The target is an NYN domain-containing protein from Bradyrhizobium, possibly just one domain of it, and the binder is a nanobody.

Target sequence: MTGRRALFIDGANLDRTARNLGFEIDYKRLLLEFEKSGSIVRSYFYLAIRESAAGDVQRLTDWLEVNRFTVRTKLIRRHEDEGRRSRRSIGIDLAIDALEIAPQLDELFLFSGDGDFRALVEAVQRLGVRVTVVSSLQTTPAMASEELRRQADAFLELATLRNSIQR

Starting nanobody: QVQLQESGGGLVQAGGSLRLSCAASGSFSGYSLTGWYRQAPGKQRELVAAINTDGRTRYANSVKGRFTISRDNAANTVYLQMNSLKPEDTAVYYCNVFELPSLFDIADYWGQGTQVTVSS

Folding the sequences together gives this model.
Amino acid sequence: MTGRRALFIDGANLDRTARNLGFEIDYKRLLLEFEKSGSIVRSYFYLAIRESAAGDVQRLTDWLEVNRFTVRTKLIRRHEDEGRRSRRSIGIDLAIDALEIAPQLDELFLFSGDGDFRALVEAVQRLGVRVTVVSSLQTTPAMASEELRRQADAFLELATLRNSIQR
Amino acid sequence: QVQLQESGGGLVQAGGSLRLSCAASGSFSGYSLTGWYRQAPGKQRELVAAINTDGRTRYANSVKGRFTISRDNAANTVYLQMNSLKPEDTAVYYCNVFELPSLFDIADYWGQGTQVTVSS
Repeated sequence: MTGRRALFIDGANLDRTARNLGFEIDYKRLLLEFEKSGSIVRSYFYLAIRESAAGDVQRLTDWLEVNRFTVRTKLIRRHEDEGRRSRRSIGIDLAIDALEIAPQLDELFLFSGDGDFRALVEAVQRLGVRVTVVSSLQTTPAMASEELRRQADAFLELATLRNSIQR
Repeated sequence: QVQLQESGGGLVQAGGSLRLSCAASGSFSGYSLTGWYRQAPGKQRELVAAINTDGRTRYANSVKGRFTISRDNAANTVYLQMNSLKPEDTAVYYCNVFELPSLFDIADYWGQGTQVTVSS
């Protein structure tokens, strides 16, 4: 595989998916696993962080950046409505970044099962980019939405990566 | 539980050098980020320099070219060589060990801090 590739990681969604499968992700190993098949132009990591954990955001961001991720964060306030707004906003940040870099890519990996990304996947595909969705059908309930999976060029079941990316 | 012992702070003239040391009570894990943060009065704590177990480093823009972080795994110690010090480097410098077992279950260890004062 010799194309220009990028990873787009919906942090909370991916972490929850792995936990539902019974494991925790080693994000250094995840990056190494995807580098085996070709170069990675950029690895984006998206986090909505609760206000109660805001003191940890700096060092989490520092850890991710030292380990070659480009980090985007949004602070979730304790109020329930603000939490939903912050989650939707981080998805918009992901979509903007993806569309901005897509003309430079051959392949995009979306680490999320959230069906709200279906329209983004279609838009990236129209720019000539193959999209692989990384999520799971083996969780209860299934984390990957049917609409998102059907839209993607390929679907990669997270459970098949367990041995290579688990802690 | 990891205990961190900082040393090497003090008073120095502008243009001078100091070397900070942070000795850990146990081995650094393969998933840790170790480094130095600083806090001047009335300001937020900021990253100065960090190093992971693979030797990858990150520096604040304000210290690039002047400060060097390194680690000695045999001594379980992280060092910060600070050259060409400026009065704006005056702050309490904290050693930190951060471990990321998962995104929402982290371990964070801090030293008590060492004062660095740079006189003009």

The site is mostly helical, with a stretch from Asp56 to Asn67 flanked by other helix, strand and loop residues. Numbering runs sequentially along each chain, not by an antibody scheme. Every structure and binding effect here is a computational prediction, not a measurement.

Each mutant is built on the baseline, the best design so far. Changed residues belong to the binder, and the partners they touch belong to the target.

Q: Arg58 in CDR2 rests on Glu65 and Val66, and Phe104 in CDR3 on Ala12 and Asp15. What do p.Arg58Lys and p.Phe104Arg do?

A: Predicted affinity rises, and this mutant becomes the baseline. Lys58 forms salt bridges with Asp62 and Glu65. Arg104 lies against Arg19, near the like charge of Arg16 too, and binder Ser102 loses its hydrogen bond to Arg19. The new bridges probably outweigh those costs, though neither change is tested alone.

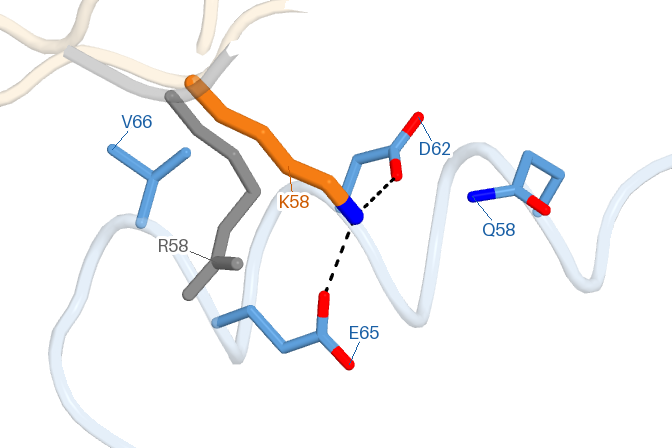
Position 58 (p.Arg58Lys) beside Asp62, Glu65 and Val66, with the old side chain gray, the new one orange and target residues blue. These views use one predicted model apiece and draw its polar contacts as dashes; the discussion ignores those that don't recur across predictions.

Q: In CDR1, Tyr31 touches Asp26, Arg167 and Trp63, while Leu33 lies on Asp62, Trp63 and Val66. Pro101 in CDR3 grazes Glu24 and Arg167. How does p.Tyr31Trp with p.Leu33Asp and p.Pro101Asn fare?

A: Predicted affinity is far lower, and the baseline stays. No reliable binding arrangement emerges. One suspect is Asp33, which would put a negative charge beside Asp62 and remove a hydrophobic contact.

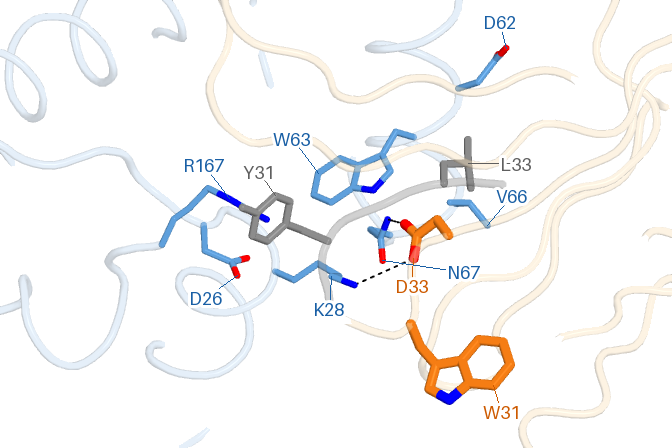
The changes p.Leu33Asp and p.Tyr31Trp near Asp26, Asp62, Trp63 and Val66.

Q: Gly30 in CDR1 hydrogen-bonds through its backbone to Lys28. Arg56 in CDR2 bonds to the Val66 backbone and leans on Arg68, and Arg104 leans on Arg19. What follows from p.Gly30Leu, p.Arg56Lys and p.Arg104Pro?

A: The calculation strongly disfavors the mutant, which is dropped. Its placement is too uncertain to read contacts. Replacing a glycine and adding a proline both restrict the backbone, so the loops may be distorted.

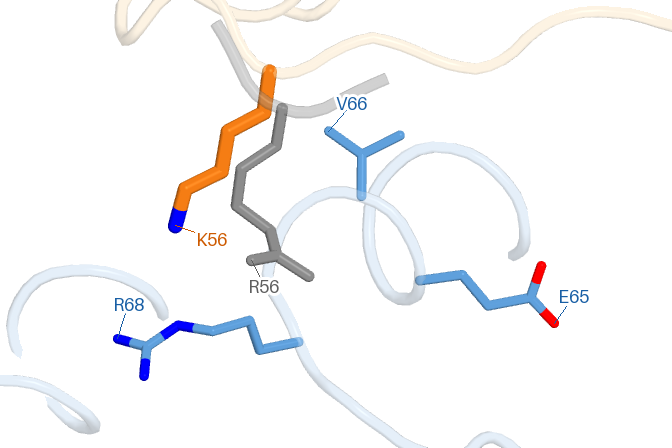
The change p.Arg56Lys beside Glu65, Val66 and Arg68.

Q: Ser32 in CDR1 only brushes Trp63, Pro101 brushes Glu24 and Arg167, and Arg104 sits near Arg16 and Arg19. What about p.Ser32Gly, p.Pro101Arg and p.Arg104Ser?

A: The trio is predicted to boost binding and is carried forward. All the new residues make only glancing contact: Gly32 with Trp63, Arg101 with Glu24, Ile25 and Arg167, and Ser104 with Asp15 and Arg19. Relief of repulsion at position 104 is a plausible reason.

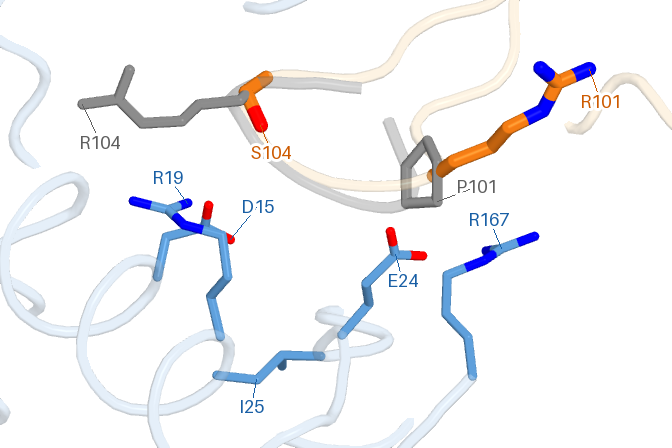
The changes p.Arg104Ser and p.Pro101Arg near Asp15, Arg19, Glu24 and Arg167.

Q: In CDR3, Leu100 covers Leu60 and Trp63, Ile106 touches Asp56, and Leu103 nestles among Gly11, Asp15, Tyr27, Phe45, Leu47 and Leu60. How do p.Leu100Ile, p.Leu103Gly and p.Ile106Leu compare?

A: Predicted affinity falls sharply, so the baseline holds. Ile100 keeps Trp63 and a backbone bond to Arg167 but loses Leu60, and Leu106 hardly reaches Asp56. Gly103 offers only a backbone hydrogen bond to Glu24. Emptying the largely hydrophobic pocket around Leu103 is probably the main cost.

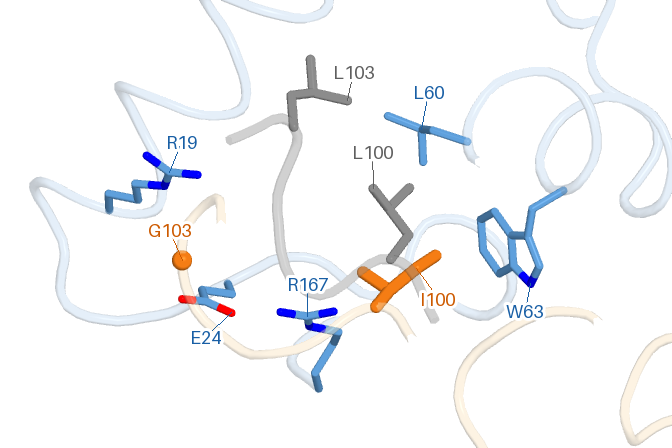
The changes p.Leu103Gly and p.Leu100Ile near Glu24, Leu60 and Trp63, with the old binder overlaid on the new pose.

Q: Asn52 in CDR2 touches Val66 and hydrogen-bonds to Asn67, Leu103 occupies its pocket, and Ser104 skims Asp15 and Arg19. What comes of p.Asn52Lys, p.Leu103Ile and p.Ser104Leu?

A: This mutant badly underperforms in silico and is set aside, with no trustworthy pose. Lysine may not reproduce the Asn67 bond, and isoleucine, branched nearer the backbone, may fit the pocket poorly.

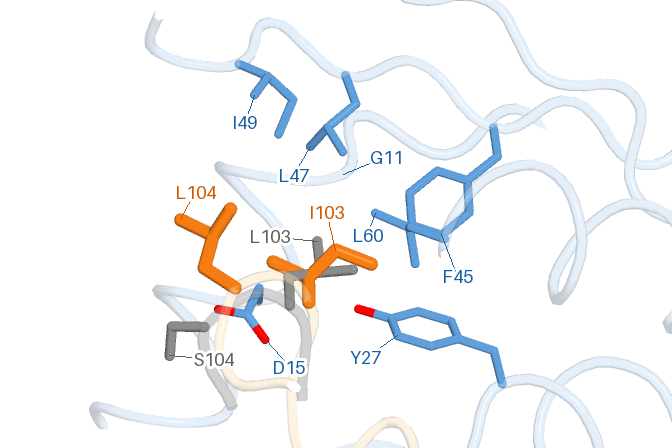
The changes p.Leu103Ile and p.Ser104Leu near Asp15, Tyr27, Phe45 and Leu47.

Q: Along CDR3, Arg101 grazes Glu24, Ile25 and Arg167, Ser102 rests on Glu24, and Asp108 pairs with Arg59 near Asp56. What is the effect of p.Arg101Ser, p.Ser102Arg and p.Asp108Glu?

A: Predicted affinity is much lower, and none is kept. Ser101 makes a backbone bond to Arg167, and Glu108 preserves the Arg59 salt bridge. Arg102 gains a bridge to Glu24 but presses against Arg19. That repulsion may contribute, though the contacts do not explain so large a drop.

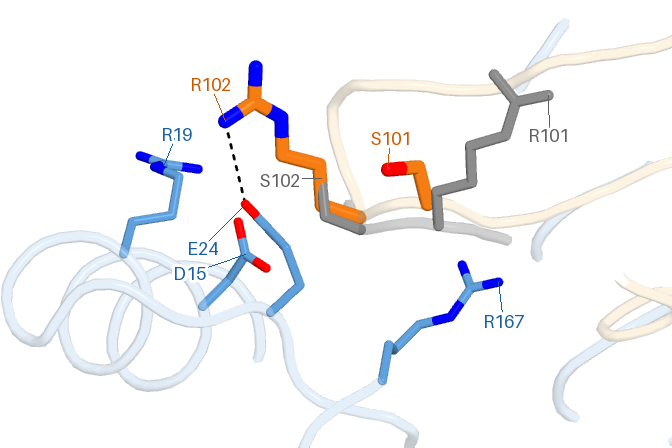
The changes p.Ser102Arg and p.Arg101Ser near Arg19, Glu24 and Arg167.

Q: Asp54 in CDR2 forms a salt bridge with Lys28, Leu100 contacts Leu60, Trp63 and Arg167, and Ser104 lies near Asp15 and Arg19. How do p.Asp54Asn, p.Leu100Ile and p.Ser104Arg perform?

A: The set is predicted to diminish binding greatly and is discarded. No dependable complex results. Asn54 cannot form a salt bridge, and Arg104 would restore positive charge near Arg19. An earlier baseline tolerated that arginine, so it is unlikely to be the whole cause.

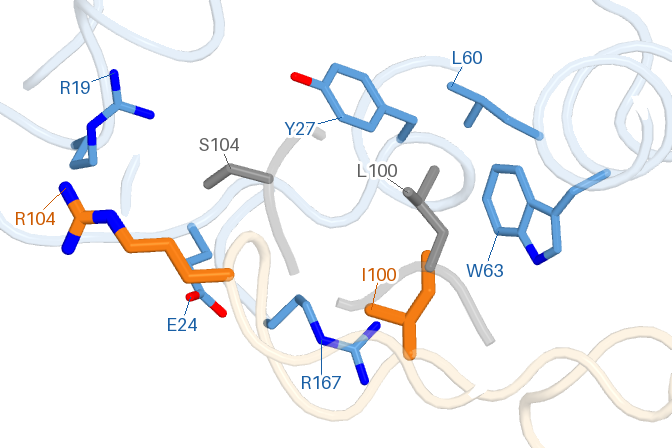
The changes p.Leu100Ile and p.Ser104Arg near Arg19, Leu60 and Trp63, with the mutant overlaid on the earlier pose.

Q: Ser102 touches Glu24, and Ser104 is just within reach of Asp15 and Arg19. What happens with p.Ser102Leu and p.Ser104Thr?

A: Predicted affinity falls steeply, leaving the baseline in place. Leu102 lies against Arg19 and Glu24, while Thr104 merely skims Arg19. The contacts give no clear cause, but both tested replacements for Ser102 are larger, so bulk may shift this loop.

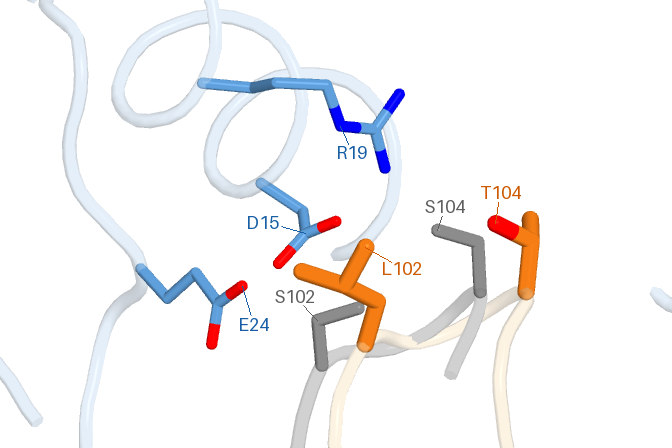
The changes p.Ser102Leu and p.Ser104Thr near Asp15, Arg19 and Glu24.

Q: Leu33 lies on Asp62, Trp63 and Val66, Arg56 on Arg68, and Lys58 bridges Asp62 and Glu65. What do p.Leu33Tyr, p.Arg56Glu and p.Lys58Thr bring?

A: They are heavily disfavored by the calculation and are not adopted. The nanobody finds no convincing position. Glu56 could in principle attract Arg68, but Thr58 gives up the salt bridges, and Tyr33 may be too large against the helix.

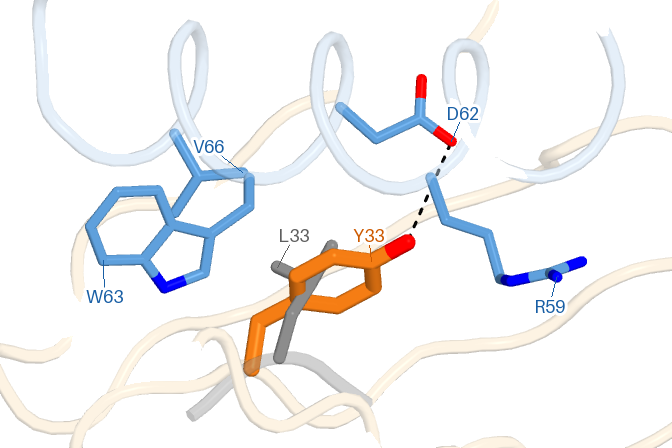
The change p.Leu33Tyr beside Asp62, Trp63 and Val66.

Q: Ala50 in CDR2 has no lasting partner, Arg56 leans on Arg68, and Leu103 sits among Tyr27, Phe45, Leu47 and Leu60. Where do p.Ala50Ser, p.Arg56His and p.Leu103Phe lead?

A: Predicted affinity is far lower, and the baseline stands. The pose is again unresolved. Phenylalanine may overfill the pocket. All the tested replacements for Leu103 fare poorly, suggesting that shape matters, although each comes with other changes.

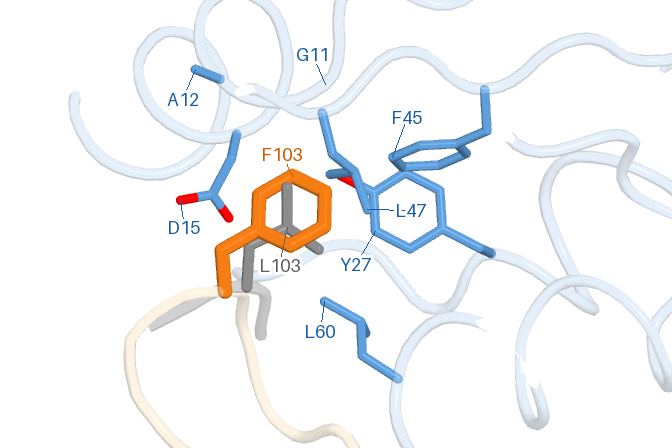
The change p.Leu103Phe among Tyr27, Phe45, Leu47 and Leu60.

Q: Phe28 in CDR1 makes no persistent contact, and Asp105 in CDR3 lies close to Glu24. How does p.Phe28Ile with p.Asp105Ser fare?

A: The mutant outperforms the baseline in silico and replaces it. Neither new residue touches the target consistently. Removing a negative charge near Glu24 probably helps, though an indirect effect of Ile28 remains possible.

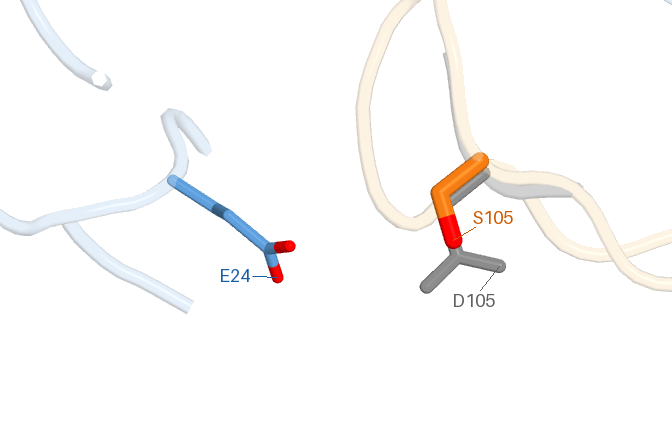
The change p.Asp105Ser near Glu24.

Q: Asp54 pairs with Lys28, while Arg56 bonds to the Val66 backbone and touches Arg68. What results from p.Asp54Trp and p.Arg56Trp?

A: The pair is predicted to diminish binding severely and is rejected. Trp54 rests on Lys28 and Leu32, and Trp56 on Val66, Asn67 and Arg68, but the salt bridge and hydrogen bond vanish. Contacts shift elsewhere too, with binder Glu99 losing its bridge to Arg167. Added surface apparently cannot replace these polar links.

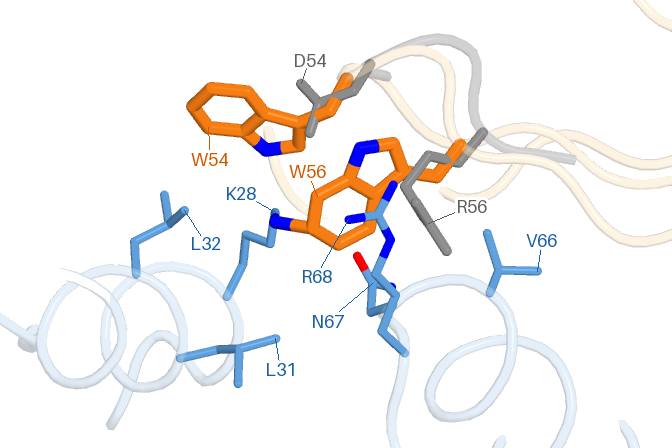
The changes p.Arg56Trp and p.Asp54Trp near Lys28, Leu32, Val66 and Arg68.

Q: Gly32 grazes Trp63, and Asn96 at the base of CDR3 touches Arg59. What about p.Gly32Leu and p.Asn96Tyr?

A: Predicted affinity is lower, so the baseline remains. Leu32 gains packing and a backbone bond with Trp63, and Tyr96 stays on Arg59. However, the binder's framework Leu47 leaves Asp62, and its Glu99 no longer bridges to Arg167. The larger residues may nudge the nanobody out of position.

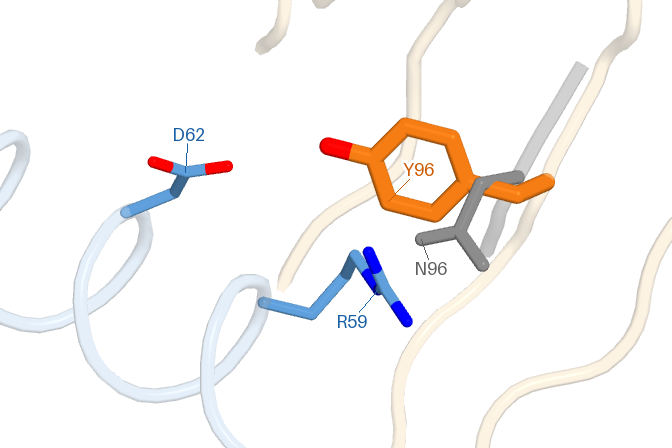
The change p.Asn96Tyr near Arg59 and Asp62.

Q: Asn96 touches Arg59, and in CDR3 Glu99 and Asp108 form salt bridges with Arg167 and Arg59 respectively. What do p.Asn96Asp, p.Glu99Gly and p.Asp108Val do?

A: Predicted affinity falls, and the changes are left behind. Asp96 scarcely reaches Arg59, Gly99 has no steady partner, and Val108 touches Arg59 without a charge to pair with it. Losing the bridges probably outweighs any relief from removing an acid near Asp56.

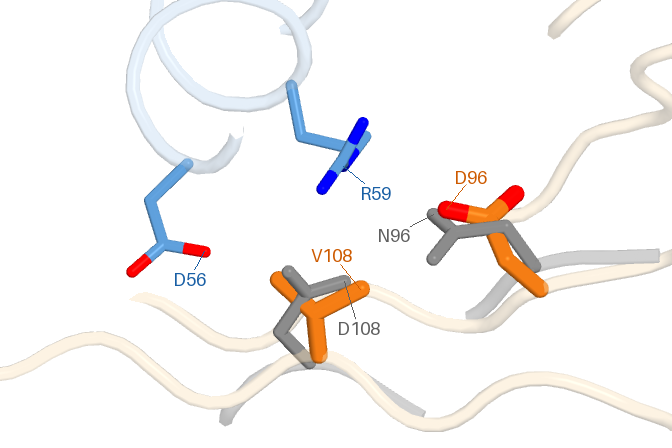
The changes p.Asp108Val and p.Asn96Asp near Asp56 and Arg59.

Q: Asn52 touches Val66 and bonds to Asn67, Asp54 pairs with Lys28, and Arg101 now lies against Arg167. How do p.Asn52Ile, p.Asp54Glu and p.Arg101Asn compare?

A: The calculation strongly disfavors them, and the baseline is unchanged. Ile52 keeps Val66 but loses the Asn67 bond, Glu54 retains the Lys28 bridge, and Asn101 only skims Glu24, Ile25 and Arg167. Binder Glu99 also loses its bridge to Arg167. The missing polar links are a likely cause.

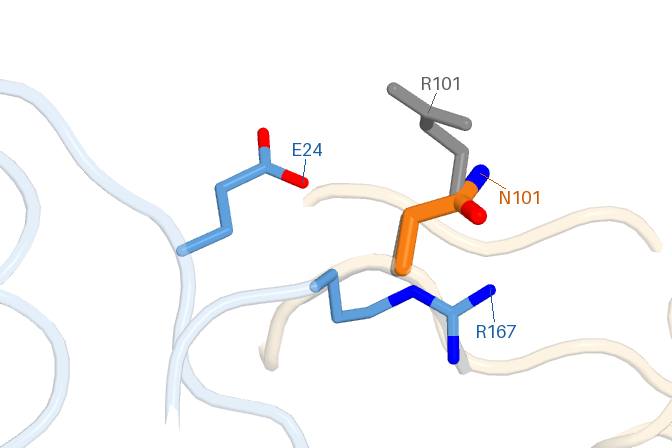
The change p.Arg101Asn near Glu24 and Arg167.

The best design overall carries p.Phe28Ile, p.Ser32Gly, p.Arg58Lys, p.Pro101Arg, p.Phe104Ser and p.Asp105Ser. Its predicted affinity is far higher than the starting nanobody's, and its interface is modelled with confidence.

Final nanobody: QVQLQESGGGLVQAGGSLRLSCAASGSISGYGLTGWYRQAPGKQRELVAAINTDGRTKYANSVKGRFTISRDNAANTVYLQMNSLKPEDTAVYYCNVFELRSLSSIADYWGQGTQVTVSS

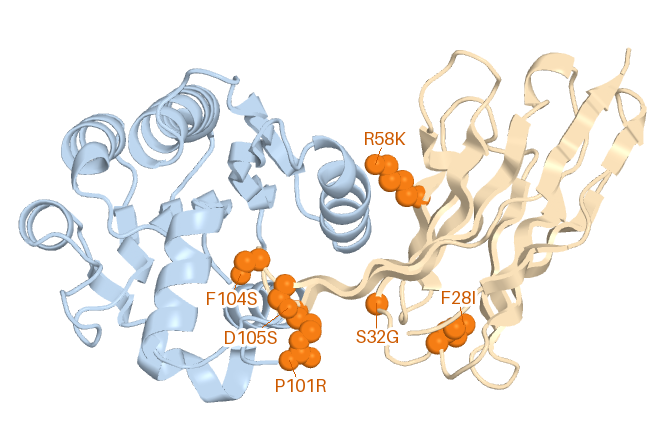
The final complex, with the target pale blue, the binder pale orange and side chains that differ from the start as orange spheres.

Since changes come in groups, advice on single positions is inferred. The predictions favor a hydrophobic core: binder Leu33, Phe98 and Leu100 around target Trp63, and binder Leu103 in the pocket by target Phe45, Leu47 and Leu60. The binder's framework Tyr37, Leu47 and Trp110, present throughout, cover target Arg59 and Asp62.

Around that core, they favor matched charges: binder Lys58 with target Asp62 and Glu65, and binder acids at 54, 99 and 108 with target Lys28, Arg167 and Arg59 respectively. Binder Asn52 and Arg56 supply hydrogen bonds to target Asn67 and the Val66 backbone. Small, neutral serines suit binder positions 102, 104 and 105, near target Arg19 and Glu24. The predictions argue against adding like charges there, reshaping the core leucines, or trading polar links for bulk.